Student: The target is the photosystem II assembly factor Psb27 from Thermosynechococcus vestitus: CANVPTGLTGNFREDTLALISSLREAIALPENDPNKKAAQAEARKKLNDFFALYRRDDSLRSLSSFMTMQTALNSLAGHYSSYPNRPLPEKLKARLEQEFKQVELALDREAKS

The starting binder is a nanobody, numbered sequentially along its chain: QVQLVESGGGMVQPGGSLRLSCAASGFTSDYGVMSWVRRAPGKGPEWVSVISYDGSYISYADSVEGRFTISRDNAKNTLYLQMNSLKPEDTALYYCARLRSGYGLGYKYYWGQGTQVTVSS

This is the structural model for those sequences.
């Protein structure tokens, strides 16, 4: 319980699934929804906390789930860096959802090993 | 079994104050945007205030800004709305709402049953 960022459990599987859920919420909300900006802010905070906790954890670096999750998160960060005031393109939303599904499948396989 | 239960409503005179509470239970994570929404007689829902899980993002409807304060206590799983300088037009049924991702690609709001606030002389 010490030093785990607020909102994370310290369990990689649980934290990854929770982050995916937050990102799906932020992506799915219509642009005019009163909760859109709050959902985006919450998802970005959780993403930053996730990286602070897990990025340098050597036990994770060979996991397909972690590598695929990094790919998805880097794509999202790249969009916001290049186009900070624009909605995500539909192609990027679809790719992120594909990658999220692959992360979920990888987590399931890793739990069975 | 997700549940949101509002309390703290009642009758007050104009200029008075009330504090609403919303007890949340059944959520597996503290993450989740929460909000207060009100429905005045004969009107549709109006989003009153929104707060992110750690409070770093807060917004208010123009009609209540400066008078209402949203807060949350994640250790108690409770959302609050402090309402000061109440006006008759604040009379409404006040709901607590929480956003969560729907199955697959959608999203879903969970709602409480609401607590009545009546501001009259």
């Amino acid at each position: 319980c010490a030093n785990v960022p607020t909102g994370l459990t310290g369990n990689f599987r649980e934290d990854t699934l929770a982050l995916i859920s937050s990102l799906r919420e932020a992506i799915a909300l219509p642009e005019n929804d009163p909760n859109k900006k709050a959902a985006q802010a919450e998802a970005r905070k959780k993403l930053n906390d996730f990286f602070a906790l897990y990025r340098r954890d050597d036990s994770l670096r060979s996991l397909s789930s972690f590598m695929t999750m990094q790919t998805a998160l880097n794509s999202l960060a790249g969009h916001y860096s290049s186009y900070p005031n624009r909605p995500l393109p539909e192609k990027l939303k679809a790719r992120l959802e594909q990658e999220f599904k692959q992360v979920e499948l990888a987590l399931d396989r890793e739990a069975k090993s | 079994q997700v549940q949101l239960v509002e309390s703290g409503g009642g009758m007050v005179q104009p200029g008075g104050s009330l504090r609403l509470s919303c007890a949340a239970s059944g959520f597996t994570s503290d993450y989740g945007v929460m909000s207060w929404v009100r429905r005045a007689p004969g009107k549709g829902p109006e989003w009153v205030s929104v707060i992110s899980y750690d409070g770093s993002y807060i917004s208010y409807a123009d009609s209540v800004e400066g008078r209402f304060t949203i807060s949350r206590d994640n250790a108690k799983n409770t959302l609050y709305l402090q309402m000061n300088s109440l006006k008759p037009e604040d009379t409404a049924l006040y709901y607590c709402a929480r956003l969560r991702s729907g199955y697959g690609l959608g999203y879903k709001y969970y709602w409480g049953q609401g607590t009545q606030v009546t501001v009259s002389s």

How does it sit?

Tutor: Mostly against helices. Binder V33 and Y57 meet target A38, while the backbones of G32 and Y53 hydrogen-bond to target E42. In CDR3, L99 and Y107 cover target L29, and Y109 hydrogen-bonds to target D33 and N35. All structures and outcomes here are computed, not measured, and may be mistaken.

Student: What comes of changing binder V to Y at position 50, L to H at 99 and S to Y at 101?

Tutor: The modelled interface deteriorates sharply. The original residues touch target N35, E25 and L29. Bulky rings may crowd these sites, but no reliable pose emerges to confirm that.

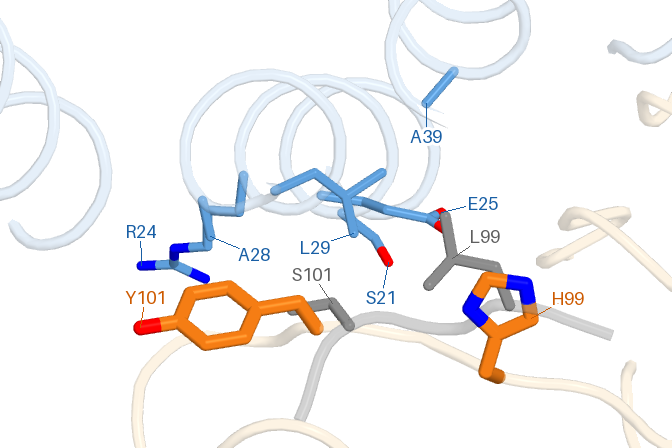
Changes to H99 and Y101 near target E25 and L29, with old side chains gray, new ones orange and target residues blue. In every panel, a dashed line is a polar contact in that particular model; the text goes by what most predictions agree on, which may be fewer bonds.

Student: And D to H at position 54, L to F at 105 and Y to P at 107?

Tutor: Predicted affinity is lower. H54 gains contacts, but P107 loses target A28, which F105 only grazes, and the two original backbone bonds to target E42 disappear.

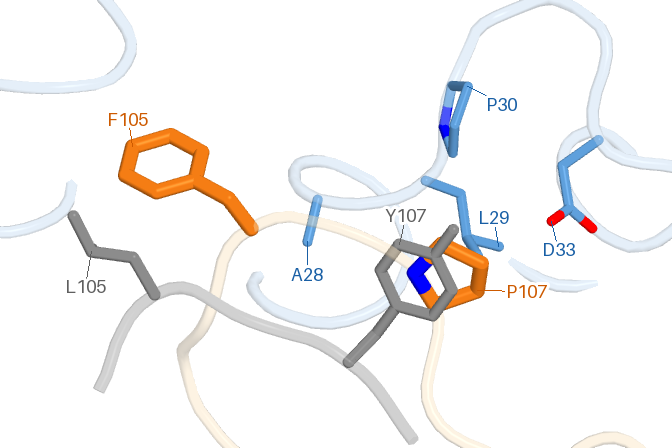
Changes to F105 and P107 near target A28 and P30, with the old binder overlaid on the new pose.

Student: Suppose those changes at 54 and 105 come with S to A at position 101 instead?

Tutor: Predicted affinity is about unchanged. With Y107 present, F105 nestles against target I27, A28 and F100. However, the pose shifts and binder V33 loses contacts, perhaps cancelling the gain.

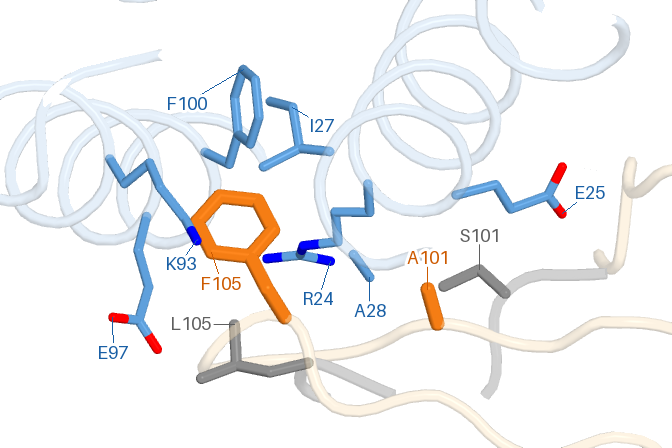
Changes to A101 and F105 beside target R24, I27 and F100.

Student: What about S to T at position 52, R to G at 100 and Y to L at 103?

Tutor: These are predicted to be tolerated. T52 rests more fully on target A38 and E42, while the other two positions make little or no contact either way.

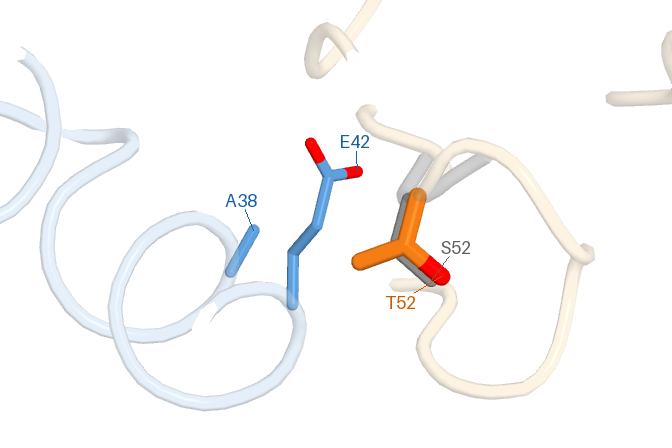
The change to T52 beside target A38 and E42.

Student: R to K at position 100, alone?

Tutor: The modelled interface holds steady. Both positive side chains merely brush target E25.

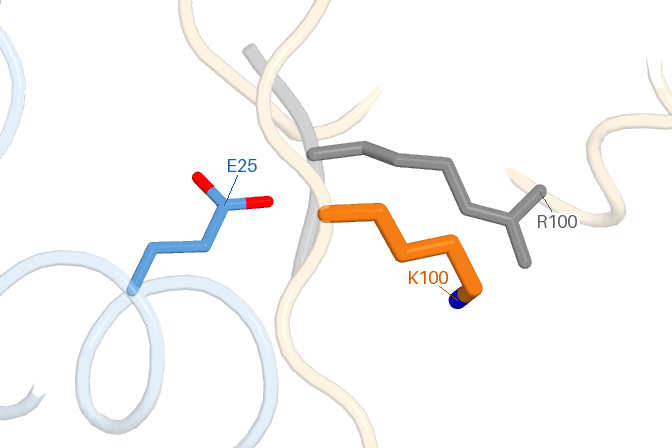
The change to K100 near target E25.

Student: Y to L at position 31, D to W at 54 and Y to H at 57?

Tutor: Predicted affinity stays level. W54 gains packing against target T6 and K45, possibly offset as L31 loses target K46 and H57 loses target A41.

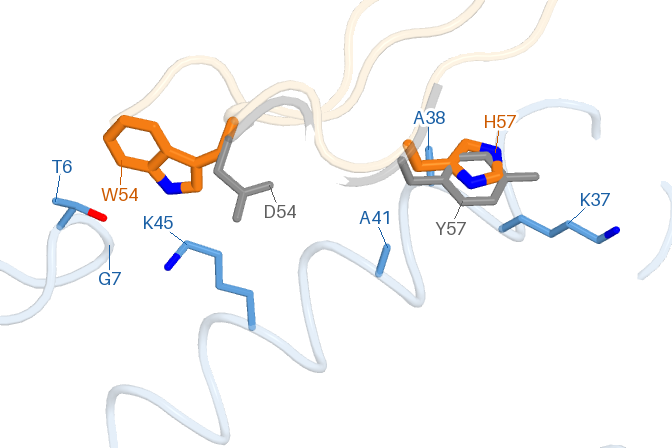
Changes to W54 and H57 near target T6, A38 and K45.

Student: V to Y at position 33, Y to F at 57 and G to W at 106?

Tutor: The set is predicted to be tolerated, leaving the start as the best design so far. Y33 and F57 keep their predecessors' partners, suggesting the hydroxyl at 57 is dispensable. W106 hardly reaches target A28.

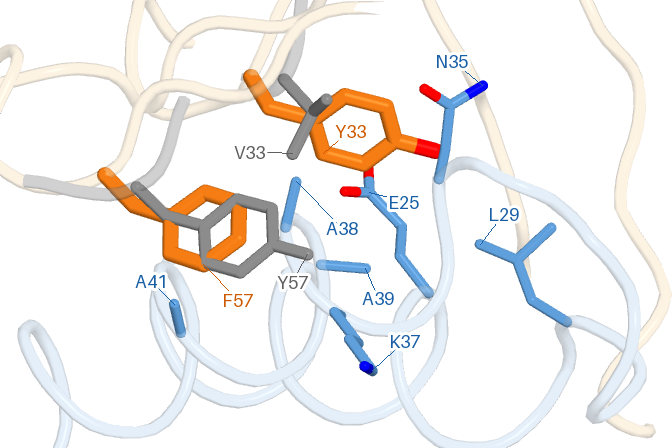
Changes to Y33 and F57 around target N35, A38 and A41.

Student: S to H at position 56, L to F at 105 and G to K at 106?

Tutor: The modelled interface improves, making this the best design so far. Two previously idle positions engage: H56 hydrogen-bonds to the backbone of target A41 and leans on K45, while F105 lies among target R24, I27, A28, K93 and E97. Its ring plausibly suits the nonpolar residues and the carbon stems of the charged ones. Binder K106 makes no lasting contact.

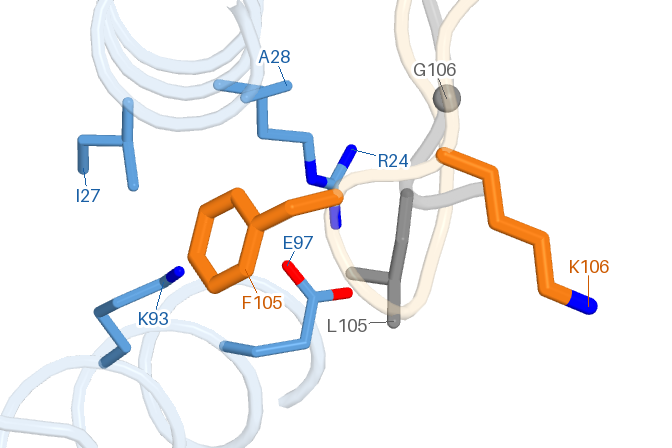
Changes to F105 and K106 near target I27, A28 and K93.

Student: Building on that, Y to R at position 107?

Tutor: It is predicted to be severely damaging. Tyrosine covers target A28, L29 and P30, and arginine leaves no dependable pose. This nonpolar patch probably suits a ring better than a flexible, charged chain.

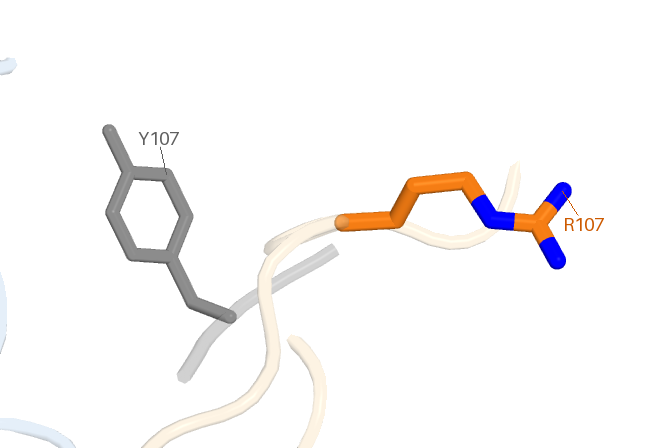
The change to R107, with the old binder overlaid on the new pose.

Student: S to I at position 29, D to L at 30 and V to Y at 33?

Tutor: Predicted affinity is far lower, and the pose is uncertain. Of the three, only V33 has steady contacts beforehand, with target A38 and E42. Since an earlier design tolerates Y33, the cause could be its altered surroundings or the other changes.

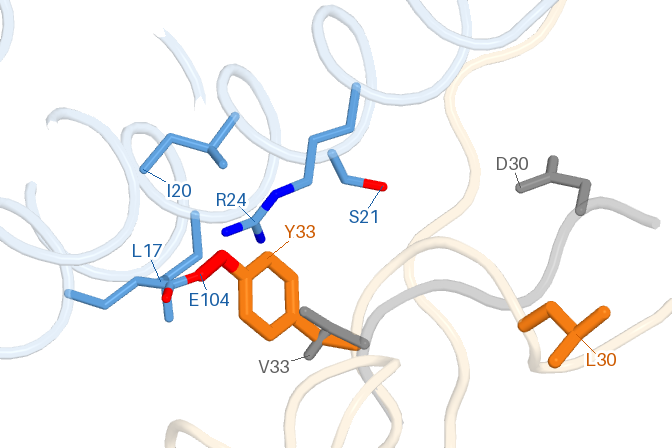
Changes to L30 and Y33 near target L17, S21 and R24, with the old binder overlaid on the new pose.

Student: S to D at position 101, Y to W at 103 and Y to L at 107?

Tutor: The modelled interface deteriorates greatly. D101 gains a salt bridge to target R24, but W103 gives up target R24, E97 and E104, and L107 loses target P30. One charge pair apparently cannot repay those losses.

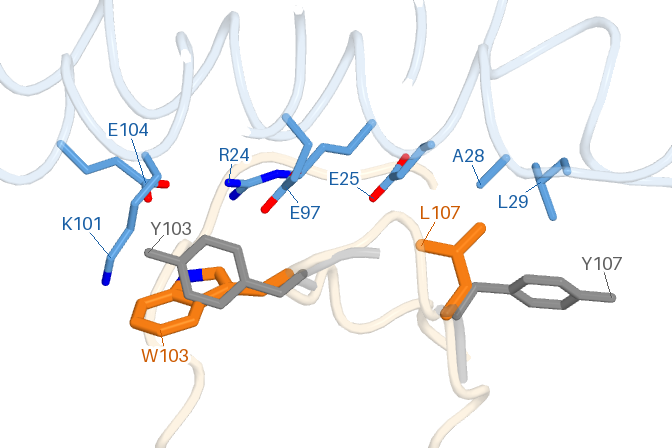
Changes to W103 and L107 near target L29, E97 and K101.

Student: S to N at position 52, D to I at 54 and R to E at 100?

Tutor: Together they are predicted to be advantageous, and all carry forward. N52 hydrogen-bonds to target E42, which serine scarcely reaches. I54 trades a salt bridge with target K45 for a backbone bond to E42, still packs against K45, and removes a negative charge near target D49, possibly easing repulsion. Binder E100 has no stable partner.

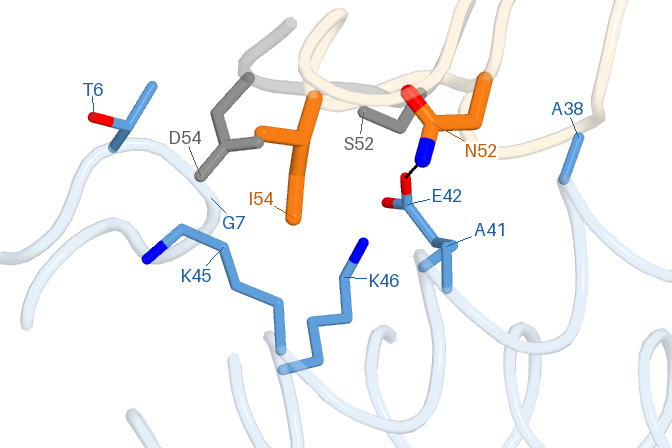
Changes to N52 and I54 beside target A38, E42 and K45.

Student: H to D at position 56, Y to S at 57 and Y to N at 103?

Tutor: Predicted affinity is lower. D56 loses the bond to target A41, S57 retains only target A38, and N103 leaves target E97, though it bonds to R24. Replacing three rings with smaller groups probably sacrifices too much packing.

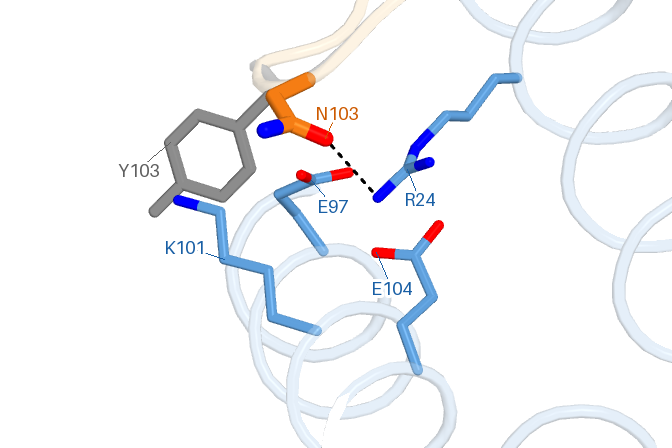
The change to N103 near target R24, E97 and K101.

Student: G to Y at position 32, I to W at 54 and G to Y at 104?

Tutor: This combination is predicted to be very damaging. W54 adds target P5 and T6, and Y104 bonds to target K101, but hydrogen bonds from binder N52 to target E42 and binder S29 to target S21 vanish. An earlier design tolerates W54, so the glycines may matter for loop shape.

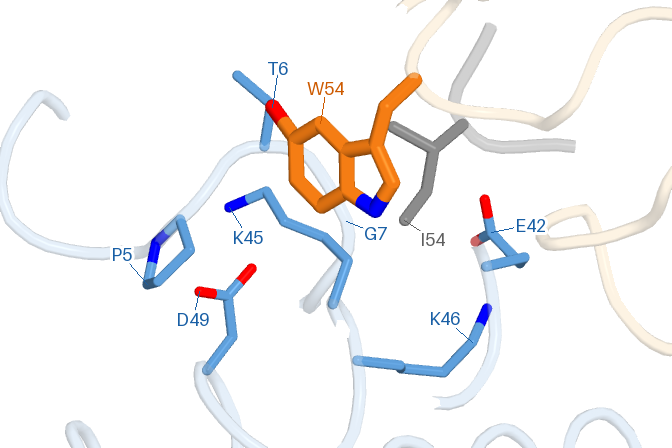
The change to W54 near target P5, T6 and K45.

Student: S to A at position 101, by itself?

Tutor: Predicted affinity is slightly higher, giving a new best design so far. Alanine stays against target R24 and E25 while dropping a hydrogen bond, so the contacts do not explain the gain.

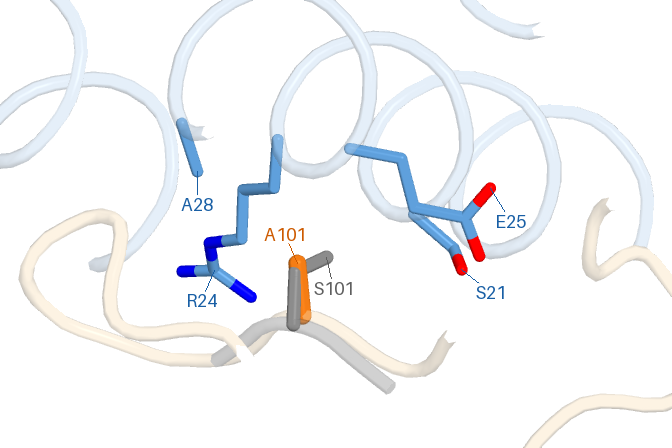
The change to A101 beside target R24 and E25.

Student: F to T at position 105?

Tutor: The modelled interface deteriorates. Phenylalanine spans two stretches of target helix, touching I27 and A28 on one and E97 and F100 on the other. Threonine only skims the site, probably too small and polar to fill it.

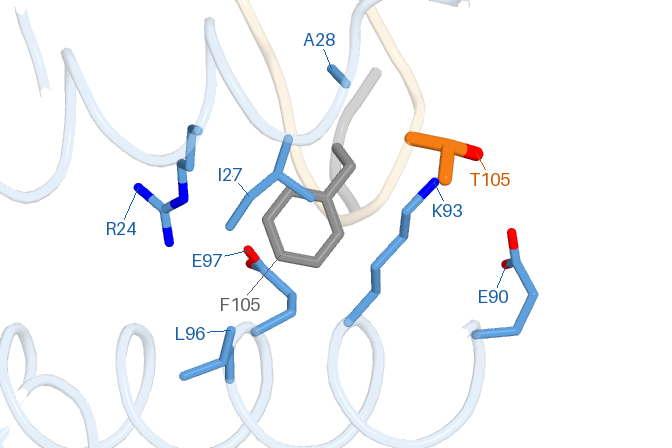
The change to T105 near target I27, A28 and K93.

Student: Which design is best overall?

Tutor: The one combining N52, I54, H56, E100, A101, F105 and K106, with a confident pose and far higher predicted affinity than the start: QVQLVESGGGMVQPGGSLRLSCAASGFTSDYGVMSWVRRAPGKGPEWVSVINYIGHYISYADSVEGRFTISRDNAKNTLYLQMNSLKPEDTALYYCARLEAGYGFKYKYYWGQGTQVTVSS

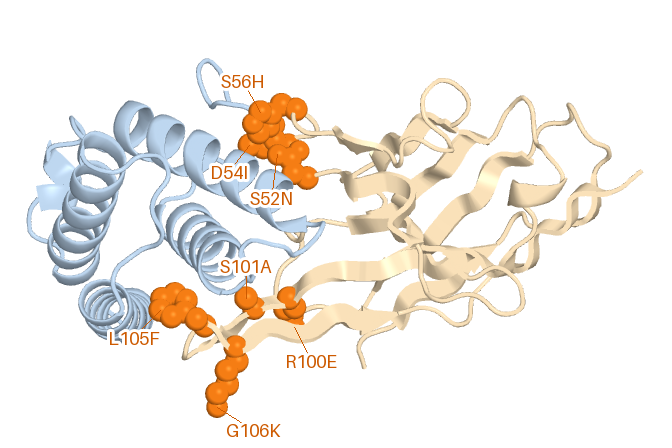
The final complex, target pale blue and binder pale orange, with changed side chains as orange spheres.

Student: So what does this target want from a binder?

Tutor: The predictions favor two aromatic anchors, each supported by a single change: F105 against target I27, A28 and F100, and Y107 over target A28, L29 and P30. Alanine has a slight edge over serine at binder position 101.

In CDR2, they favor hydrogen-bonding side chains at 52 and 56, facing target E42 and A41, nonpolar isoleucine at 54 and a ring at 57, though that evidence comes from grouped changes. Binder V33, L99 and Y109 retain their original partners, while position 100 accepts varied side chains.

They disfavor arginine at 107 and threonine at 105. More tentatively, avoid stripping the rings from 56, 57 and 103, putting rings at 50, 99 and 101 together, or enlarging the glycines at 32 and 104.